User: The target is antibiotic biosynthesis monooxygenase from Planctomycetia.

Target sequence: MKINRRTLLASGTALAGLSYLGGGLQAGGAETATVPADAIILTAMVKAKTGQEEAVKKALMSMVEPTRQEPGCLCYNLHQSKSAPTNFMFYEQWASKKALDAHGKTPHMKALGGKLKGKTDKGGGVVFYELLE

Starting nanobody, numbered sequentially: QVKLEESGGGLVQAGGSLRLSCAASGRTLSGYTMGWFRQTPGKERELVAAIRWSDGNTHYADSVKGRFTISRDNAKSTVYLQMNSLKPEDTAVYYCAAWRPSTALIYWGPGTQVTVSS

The two are predicted to dock like this:
């Protein structure tokens, strides 16, 4: 007898299939959206000097569209802290270490250093994450 | 939201060719990048090839450059991966994917097995 494959009546007729097993995850051909297990996930923080917030914001905004155009870029979003407007943060996901390394060599990354020169404080940095859920 | 359906996988001898197709539906692809990842058991998924929908700009993993070609048909909302000169090392499940880098979401197809035998 079986133990727990609820015989899937949920099928009703439509049974269209549902979940019995591994394989074919699902009959519609679409999967739920997920982040790849091997994606490189990180935050990159930049702290503007007091009084330089708008200049730093403009420089960081210039990175957004060129970086999103990199095919190995899975997510690239710029944020500004509401409580500390000098603090900016990119949330980033990359398809692989190679994709992230390639990002570091792009013309827009190379140009960013000049745009930020003299306008940032210490306290920025990159933190890598592992997806837990 | 975005539904992806792959086809074209199968068994082929080394040196042979296969063409994968992935049809997208559910939304317009404006602003999307589409591509192919592959995964072998016990390893992480790796990006194989990607194409930006708006202008057709492409990217390839080094391991497939010169052998694989990604292309798109805008009218059919379909992306293709032509795989030539296949090697046993290309054996994997190939997943079609679609994403917009302004979100944290990637849509995946169910995957298609490609097996290259010697």
């Amino acid at each position: 007898m079986k133990i727990n494959r609820r015989t899937l009546l949920a099928s009703g007729t439509a049974l269209a299939g549902l979940s019995y097993l591994g394989g074919g995850l699902q009959a519609g051909g679409a999967e739920t959206a997920t982040v790849p297990a091997d994606a490189i996930i990180l935050t990159a923080m930049v702290k503007a000097k007091t009084g330089q917030e708008e200049a730093v914001k403009k420089a960081l905004m210039s990175m957004v569209e060129p970086t999103r155009q990199e095919p190995g870029c899975l997510c690239y979003n710029l944020h500004q802290s509401k409580s500390a407007p000098t603090n900016f943060m990119f949330y980033e996901q990359w398809a692989s270490k190679k994709a992230l390394d390639a990002h570091g060599k792009t013309p827009h990354m190379k140009a960013l250093g000049g745009k930020l020169k003299g306008k940032t404080d210490k306290g920025g940095g990159v933190v890598f994450y592992e997806l837990l859920e | 939201q975005v539904k992806l359906e792959e086809s074209g996988g199968g068994l082929v001898q080394a040196g042979g060719s296969l063409r994968l197709s992935c049809a997208a539906s559910g939304r317009t692809l404006s602003g999307y990048t589409m591509g192919w990842f592959r995964q072998t058991p016990g390893k992480e998924r790796e990006l194989v090839a990607a194409i930006r929908w708006s202008d057709g700009n492409t990217h390839y993993a080094d391991s497939v450059k010169g052998r694989f070609t990604i292309s798109r048909d805008n009218a059919k909302s379909t992306v293709y991966l032509q795989m030539n000169s296949l090697k046993p090392e290309d054996t994997a499940v190939y997943y079609c994917a679609a994403w917009r880098p302004s979100t944290a979401l990637i849509y995946w197809g169910p995957g298609t097995q490609v097996t290259v035998s010697s």

Model: All structures and binding effects here are computed, not measured.

User: What does p.Pro101Gln do in the binder's CDR3?

Model: It gives a poorer predicted binder. Glutamine frees a backbone that proline restrains, but neither version docks reliably, so contacts offer no explanation.

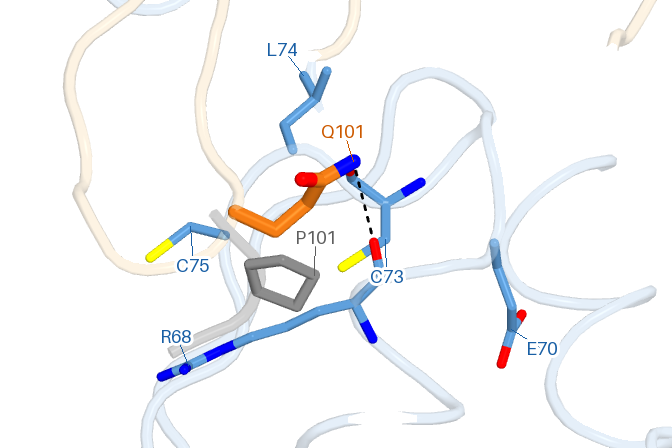
The p.Pro101Gln swap near target Arg68 and Leu74, with the old side chain gray, the new one orange and target residues blue. Dashes in these pictures mark polar contacts in a single prediction; a bond that most other predictions lack is treated as absent in the text.

User: And p.Ser102Gly + p.Ala104Gly?

Model: Binding is less likely, by the model. Two glycines may loosen CDR3, though there is no dependable pose to check.

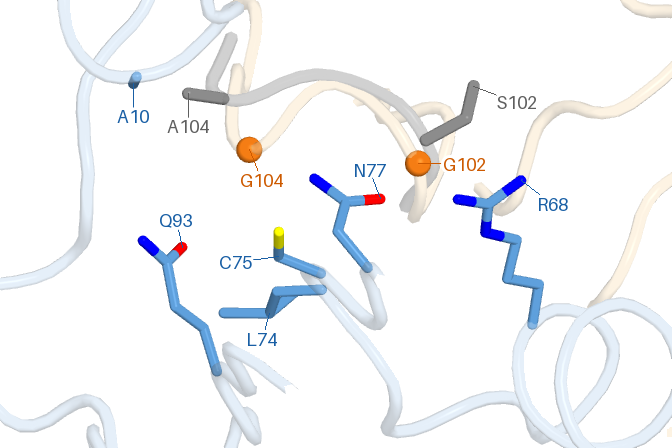
The p.Ser102Gly + p.Ala104Gly swaps, with target Arg68, Leu74 and Asn77.

User: How about p.Pro101Ile?

Model: This too is a poorer predicted binder, with uncertain placement. Polar and hydrophobic replacements both lose, suggesting that proline's ring matters.

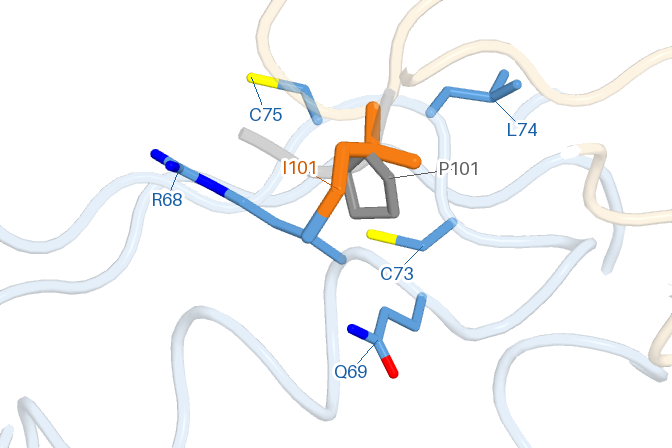
The p.Pro101Ile swap, with target Arg68, Cys73 and Leu74.

User: What about p.Trp99Ser + p.Leu105Ile + p.Ile106Tyr?

Model: The candidate is less likely to bind, by the model. CDR3 loses one aromatic ring and gains another, but docking remains unsettled and no single swap can be blamed.

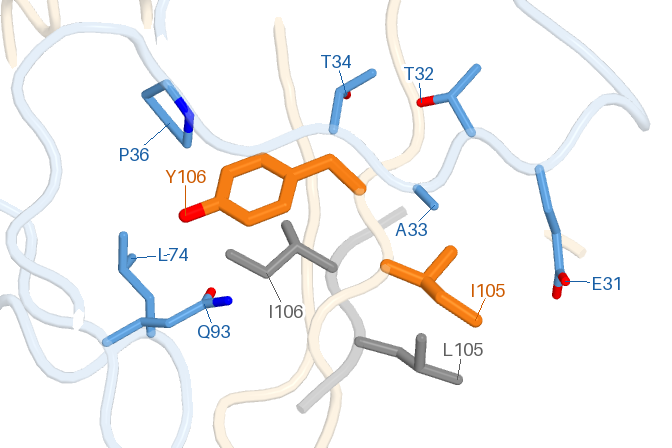
The p.Leu105Ile + p.Ile106Tyr swaps, with target Glu31, Pro36 and Leu74.

User: And p.Arg52Lys + p.Ser102Trp + p.Ile106Asn?

Model: Predicted binding is about unchanged, and the parent stays. CDR2 keeps its positive charge while CDR3 gains bulk and an amide. Without a trustworthy pose, offsetting effects cannot be excluded.

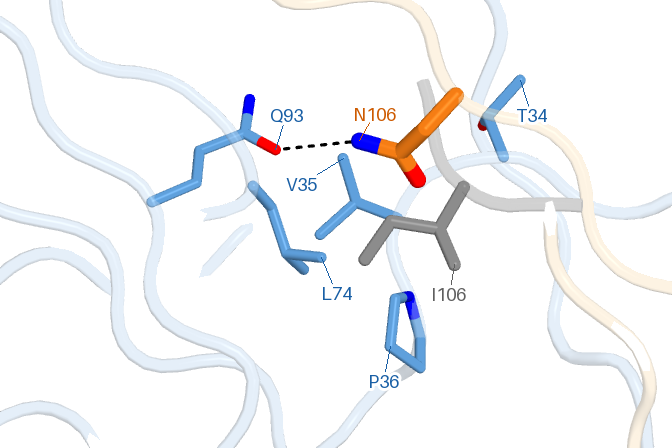
The p.Ile106Asn swap, with target Thr34, Pro36 and Leu74.

User: What of p.Pro101Leu + p.Ser102Phe + p.Tyr107Ile?

Model: They make a poorer predicted binder. A more hydrophobic CDR3 still finds no clear placement, and it lacks the proline that seemed useful earlier.

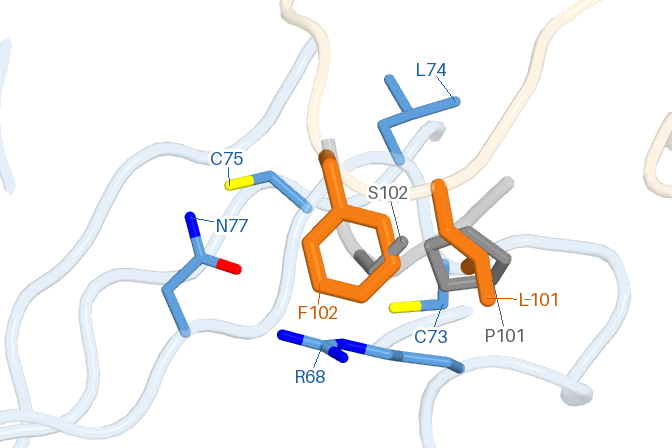
The p.Pro101Leu + p.Ser102Phe swaps, with target Arg68, Leu74 and Asn77.

User: What does p.Gly31Asp do in CDR1?

Model: It yields a better predicted binder, which becomes the parent. A credible pose now appears, yet the binder's Asp31 makes no consistent target contact. The benefit may be indirect, perhaps from restraining the loop.

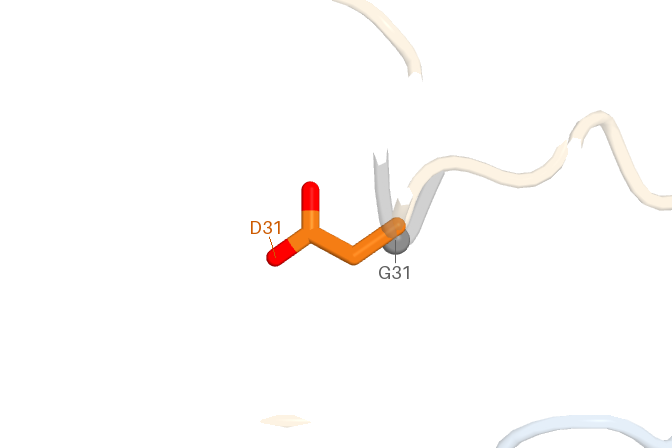
The p.Gly31Asp swap, with no target residue near enough to draw.

User: And p.Leu105Tyr in CDR3?

Model: Binding becomes far less likely, by the model. The parent's Leu105 rests against target Glu31, whereas the tyrosine version has no reliable pose. The larger ring may fit this parent's arrangement badly.

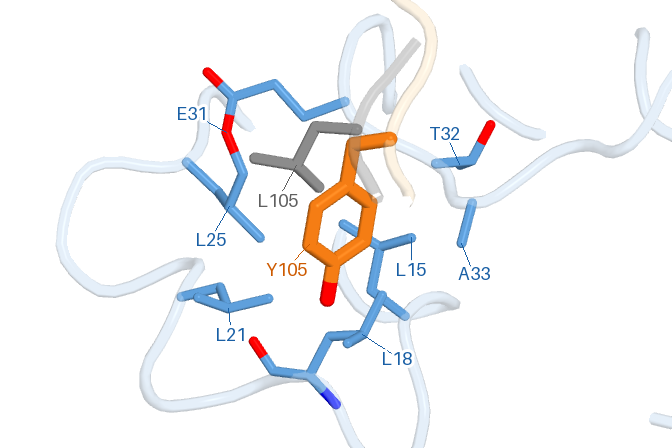
The p.Leu105Tyr swap, with target Glu31, Thr32 and Ala33.

User: How does p.Ser54Val + p.Arg100Phe + p.Ile106Asn fare?

Model: It is a much poorer predicted binder, and docking becomes uncertain. In the parent, Ser54 hydrogen-bonds to target Gln69, Arg100 grazes target Leu74, and Ile106 brushes the target's loop around Pro36. Valine cannot make that side-chain bond and asparagine is less suited to nonpolar packing, so either could contribute.

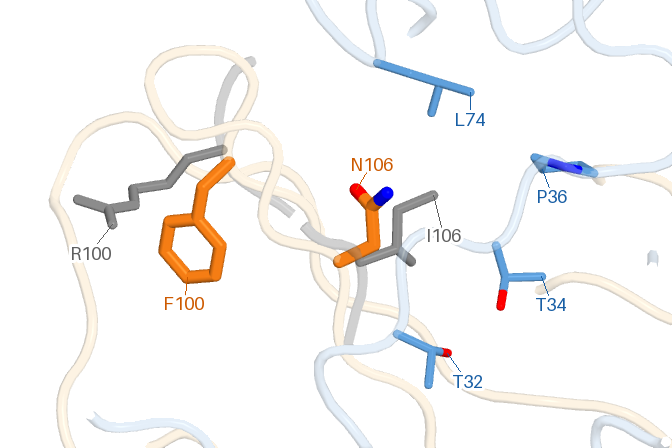
The p.Arg100Phe + p.Ile106Asn swaps, with target Thr34, Pro36 and Leu74.

User: What about p.Thr58Ile + p.Arg100Leu?

Model: The model makes this candidate far less likely to bind, with no settled pose. Both swaps trade polar side chains for hydrophobic ones. The parent's Thr58 only skims target Pro71, and its Arg100 only skims target Leu74, so contacts hardly explain the drop.

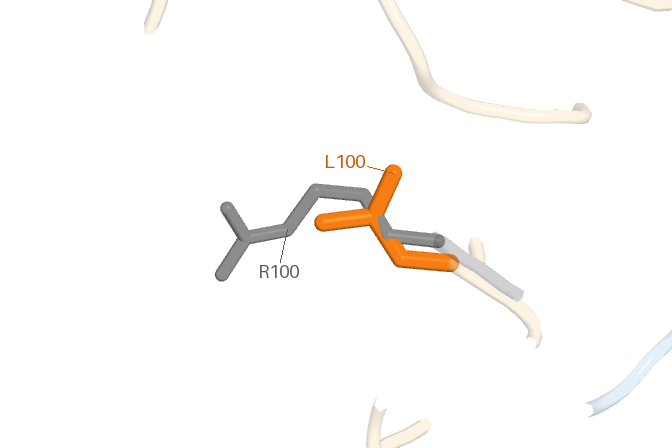
The p.Arg100Leu swap, with no target residue within drawing range.

User: And p.Asp55Thr in CDR2?

Model: This is a better predicted binder and is carried forward. The aspartate had no lasting contact, while threonine lightly meets target Gln69. Elsewhere, binder Leu105 gains packing against target Ala33, and binder Arg45 loses a backbone hydrogen bond to target Ala37. A neutral side chain may sit more easily at this edge.

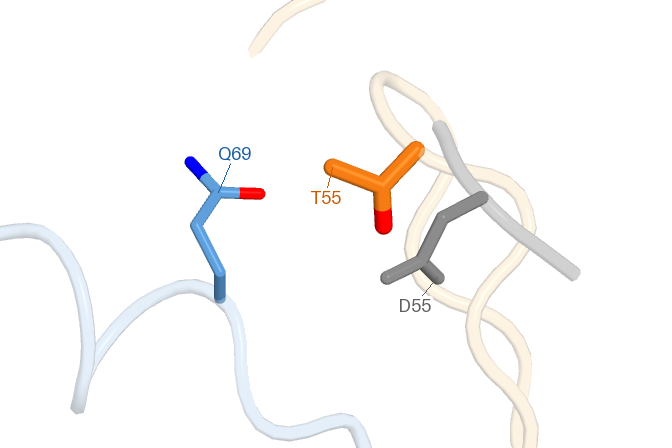
The p.Asp55Thr swap beside target Gln69.

User: What does p.Ser102Gly do alone?

Model: The candidate is less likely to bind, by the model. Serine and glycine both graze target Arg68 and Asn77, but the pose shifts and binder Leu105 loses its packing on target Ala33. Extra loop flexibility is a plausible cause.

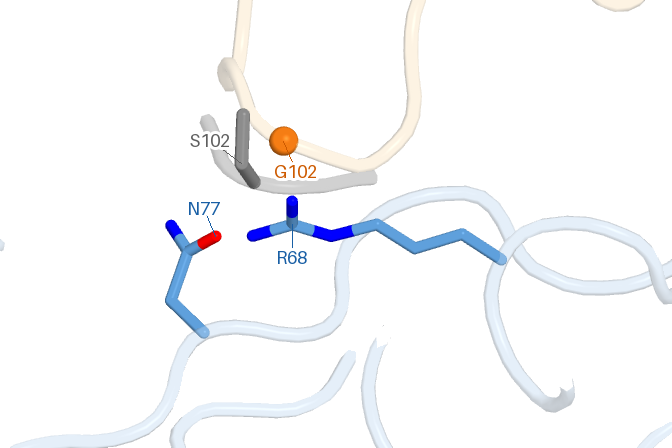
The p.Ser102Gly swap, with target Arg68 and Asn77.

User: And p.Ile51Leu + p.Ser54Gly + p.Pro101Ile?

Model: The result is a far poorer predicted binder without a dependable pose. The parent's Ile51 just reaches target Pro71, and its Ser54 hydrogen-bonds to target Gln69. Its Pro101 lies against target Arg68 and forms a backbone hydrogen bond with target Tyr76. Losing both the hydroxyl and the ring probably weakens two anchors.

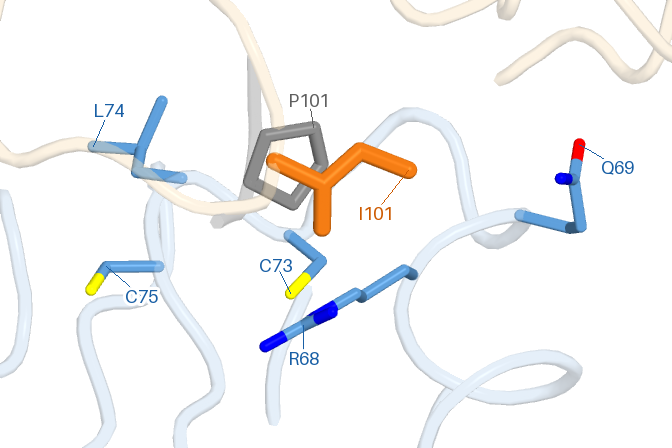
The p.Pro101Ile swap, with target Arg68, Gln69 and Leu74.

User: How about p.Asn57Leu + p.Tyr107Asn?

Model: Binding is more likely, by the model, so this becomes the parent. Binder Leu57 packs against target Pro71 as asparagine did, and may suit that nonpolar ring better. Binder Asn107 still presses on target Glu31 but lacks tyrosine's hydrogen bond to it. The backbone bond between binder Arg45 and target Ala37 returns. Neither swap can take the credit alone.

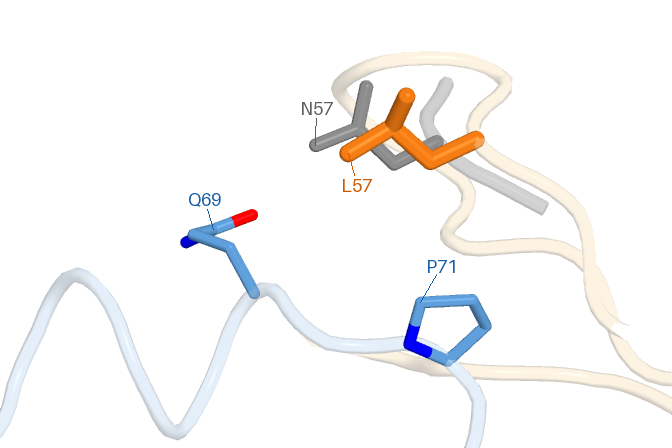
The p.Asn57Leu swap, with target Gln69 and Pro71.

User: What of p.Tyr32Phe + p.Ser102Gly + p.Asn107Asp?

Model: They give a poorer predicted binder with a shifted pose. Binder position 32 has no steady contact either way, and Gly102 keeps serine's backbone hydrogen bond to target Asn77. Binder Asp107 gives up packing on target Glu31 and merely brushes target Thr32. Repulsion between the acids may contribute, as may the glycine.

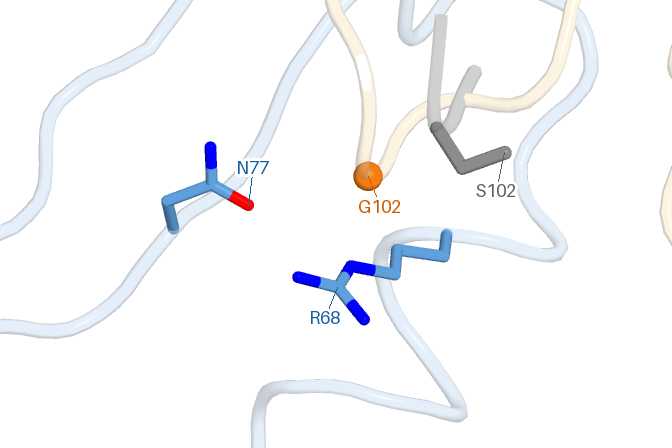
The p.Ser102Gly swap beside target Arg68 and Asn77.

User: What does p.Leu105Tyr do in this parent?

Model: Predicted binding is roughly level, so the parent stays. Leucine now only skims target Glu31, Thr32 and Ala33, and tyrosine skims just Ala33. This looser contact may explain why a swap that was so costly earlier is tolerated.

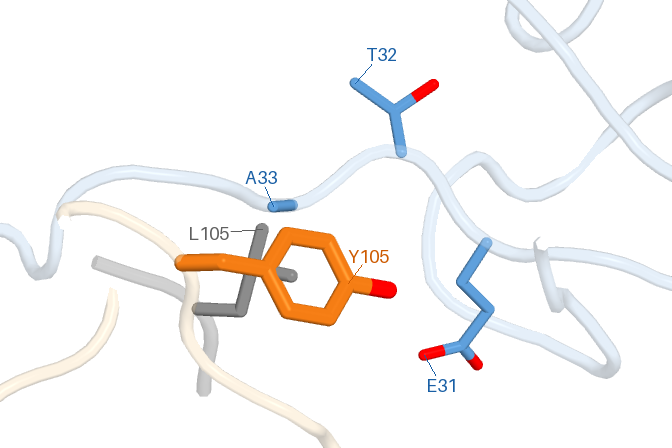
The p.Leu105Tyr swap near target Glu31, Thr32 and Ala33.

User: And p.Met34Leu + p.Arg100Asp + p.Thr103Arg?

Model: This candidate is a better predicted binder and is kept. Binder position 34 still has no steady target contact, and Asp100 grazes target Leu74 as arginine did. Binder Arg103 lightly reaches target Leu74 and Cys75, where threonine had no lasting contact. Binder Arg45 loses its backbone bond again, but binder Glu46 no longer sits close to the like-charged target Asp38. That relief may help, though the swaps' shares cannot be separated.

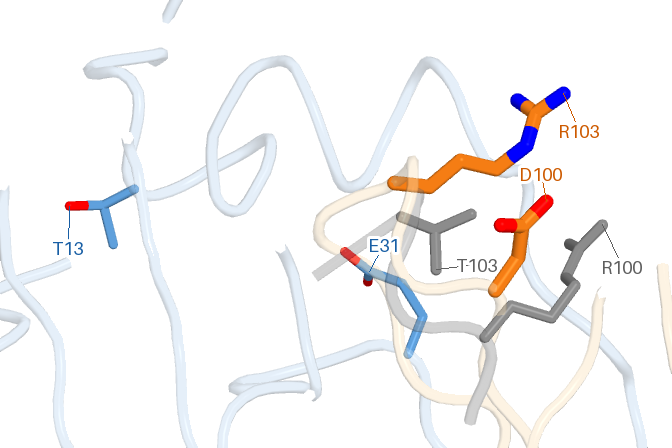
The p.Arg100Asp + p.Thr103Arg swaps, with target Thr13 and Glu31.

User: Which design is best overall?

Model: The one carrying p.Gly31Asp + p.Met34Leu + p.Asp55Thr + p.Asn57Leu + p.Arg100Asp + p.Thr103Arg + p.Tyr107Asn. It is a far better predicted binder than the start, although its modelled interface is only moderately certain.

Its sequence: QVKLEESGGGLVQAGGSLRLSCAASGRTLSDYTLGWFRQTPGKERELVAAIRWSTGLTHYADSVKGRFTISRDNAKSTVYLQMNSLKPEDTAVYYCAAWDPSRALINWGPGTQVTVSS

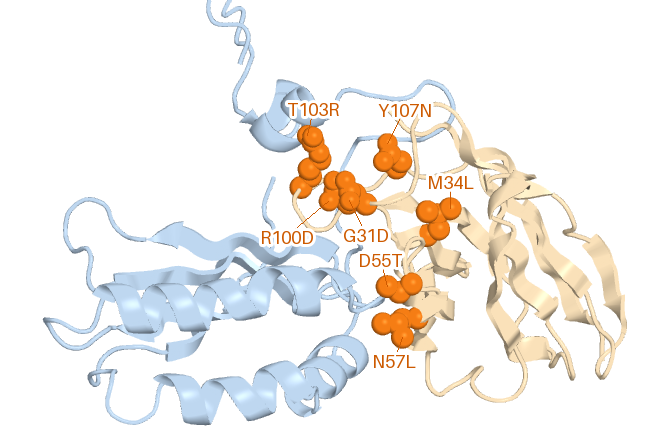
The final complex, with the target pale blue, the binder pale orange and side chains that differ from the start as orange spheres.

User: What does this target want from a binder?

Model: The predictions favor packing around two target prolines. Pro71 is covered by binder Thr33, Ala50, Leu57 and His59, and Pro36 by the hydrophobic binder residues Phe37, Ile106 and Trp108.

In CDR3, they favor an aromatic Trp99, which joins Ile106 against target Leu74 and hydrogen-bonds to the backbone of target Cys73. A rigid Pro101 and a non-glycine residue at 102 appear to support backbone bonds to target Tyr76 and Asn77.

Polar partners complete the modelled site. Binder Arg52 and Ser54 hydrogen-bond to target Gln69, and binder Asp62 forms a salt bridge with target Lys98. Many of these contacts are never tested by a single swap.

On the binder, the predictions argue against replacing Pro101 or putting glycine at 102, and suggest that tyrosine at 105 offers no gain. More tentatively, since these swaps come in groups, they disfavor losing the Ser54 hydroxyl, a hydrophobic residue at 100, and an acid at 107 near target Glu31.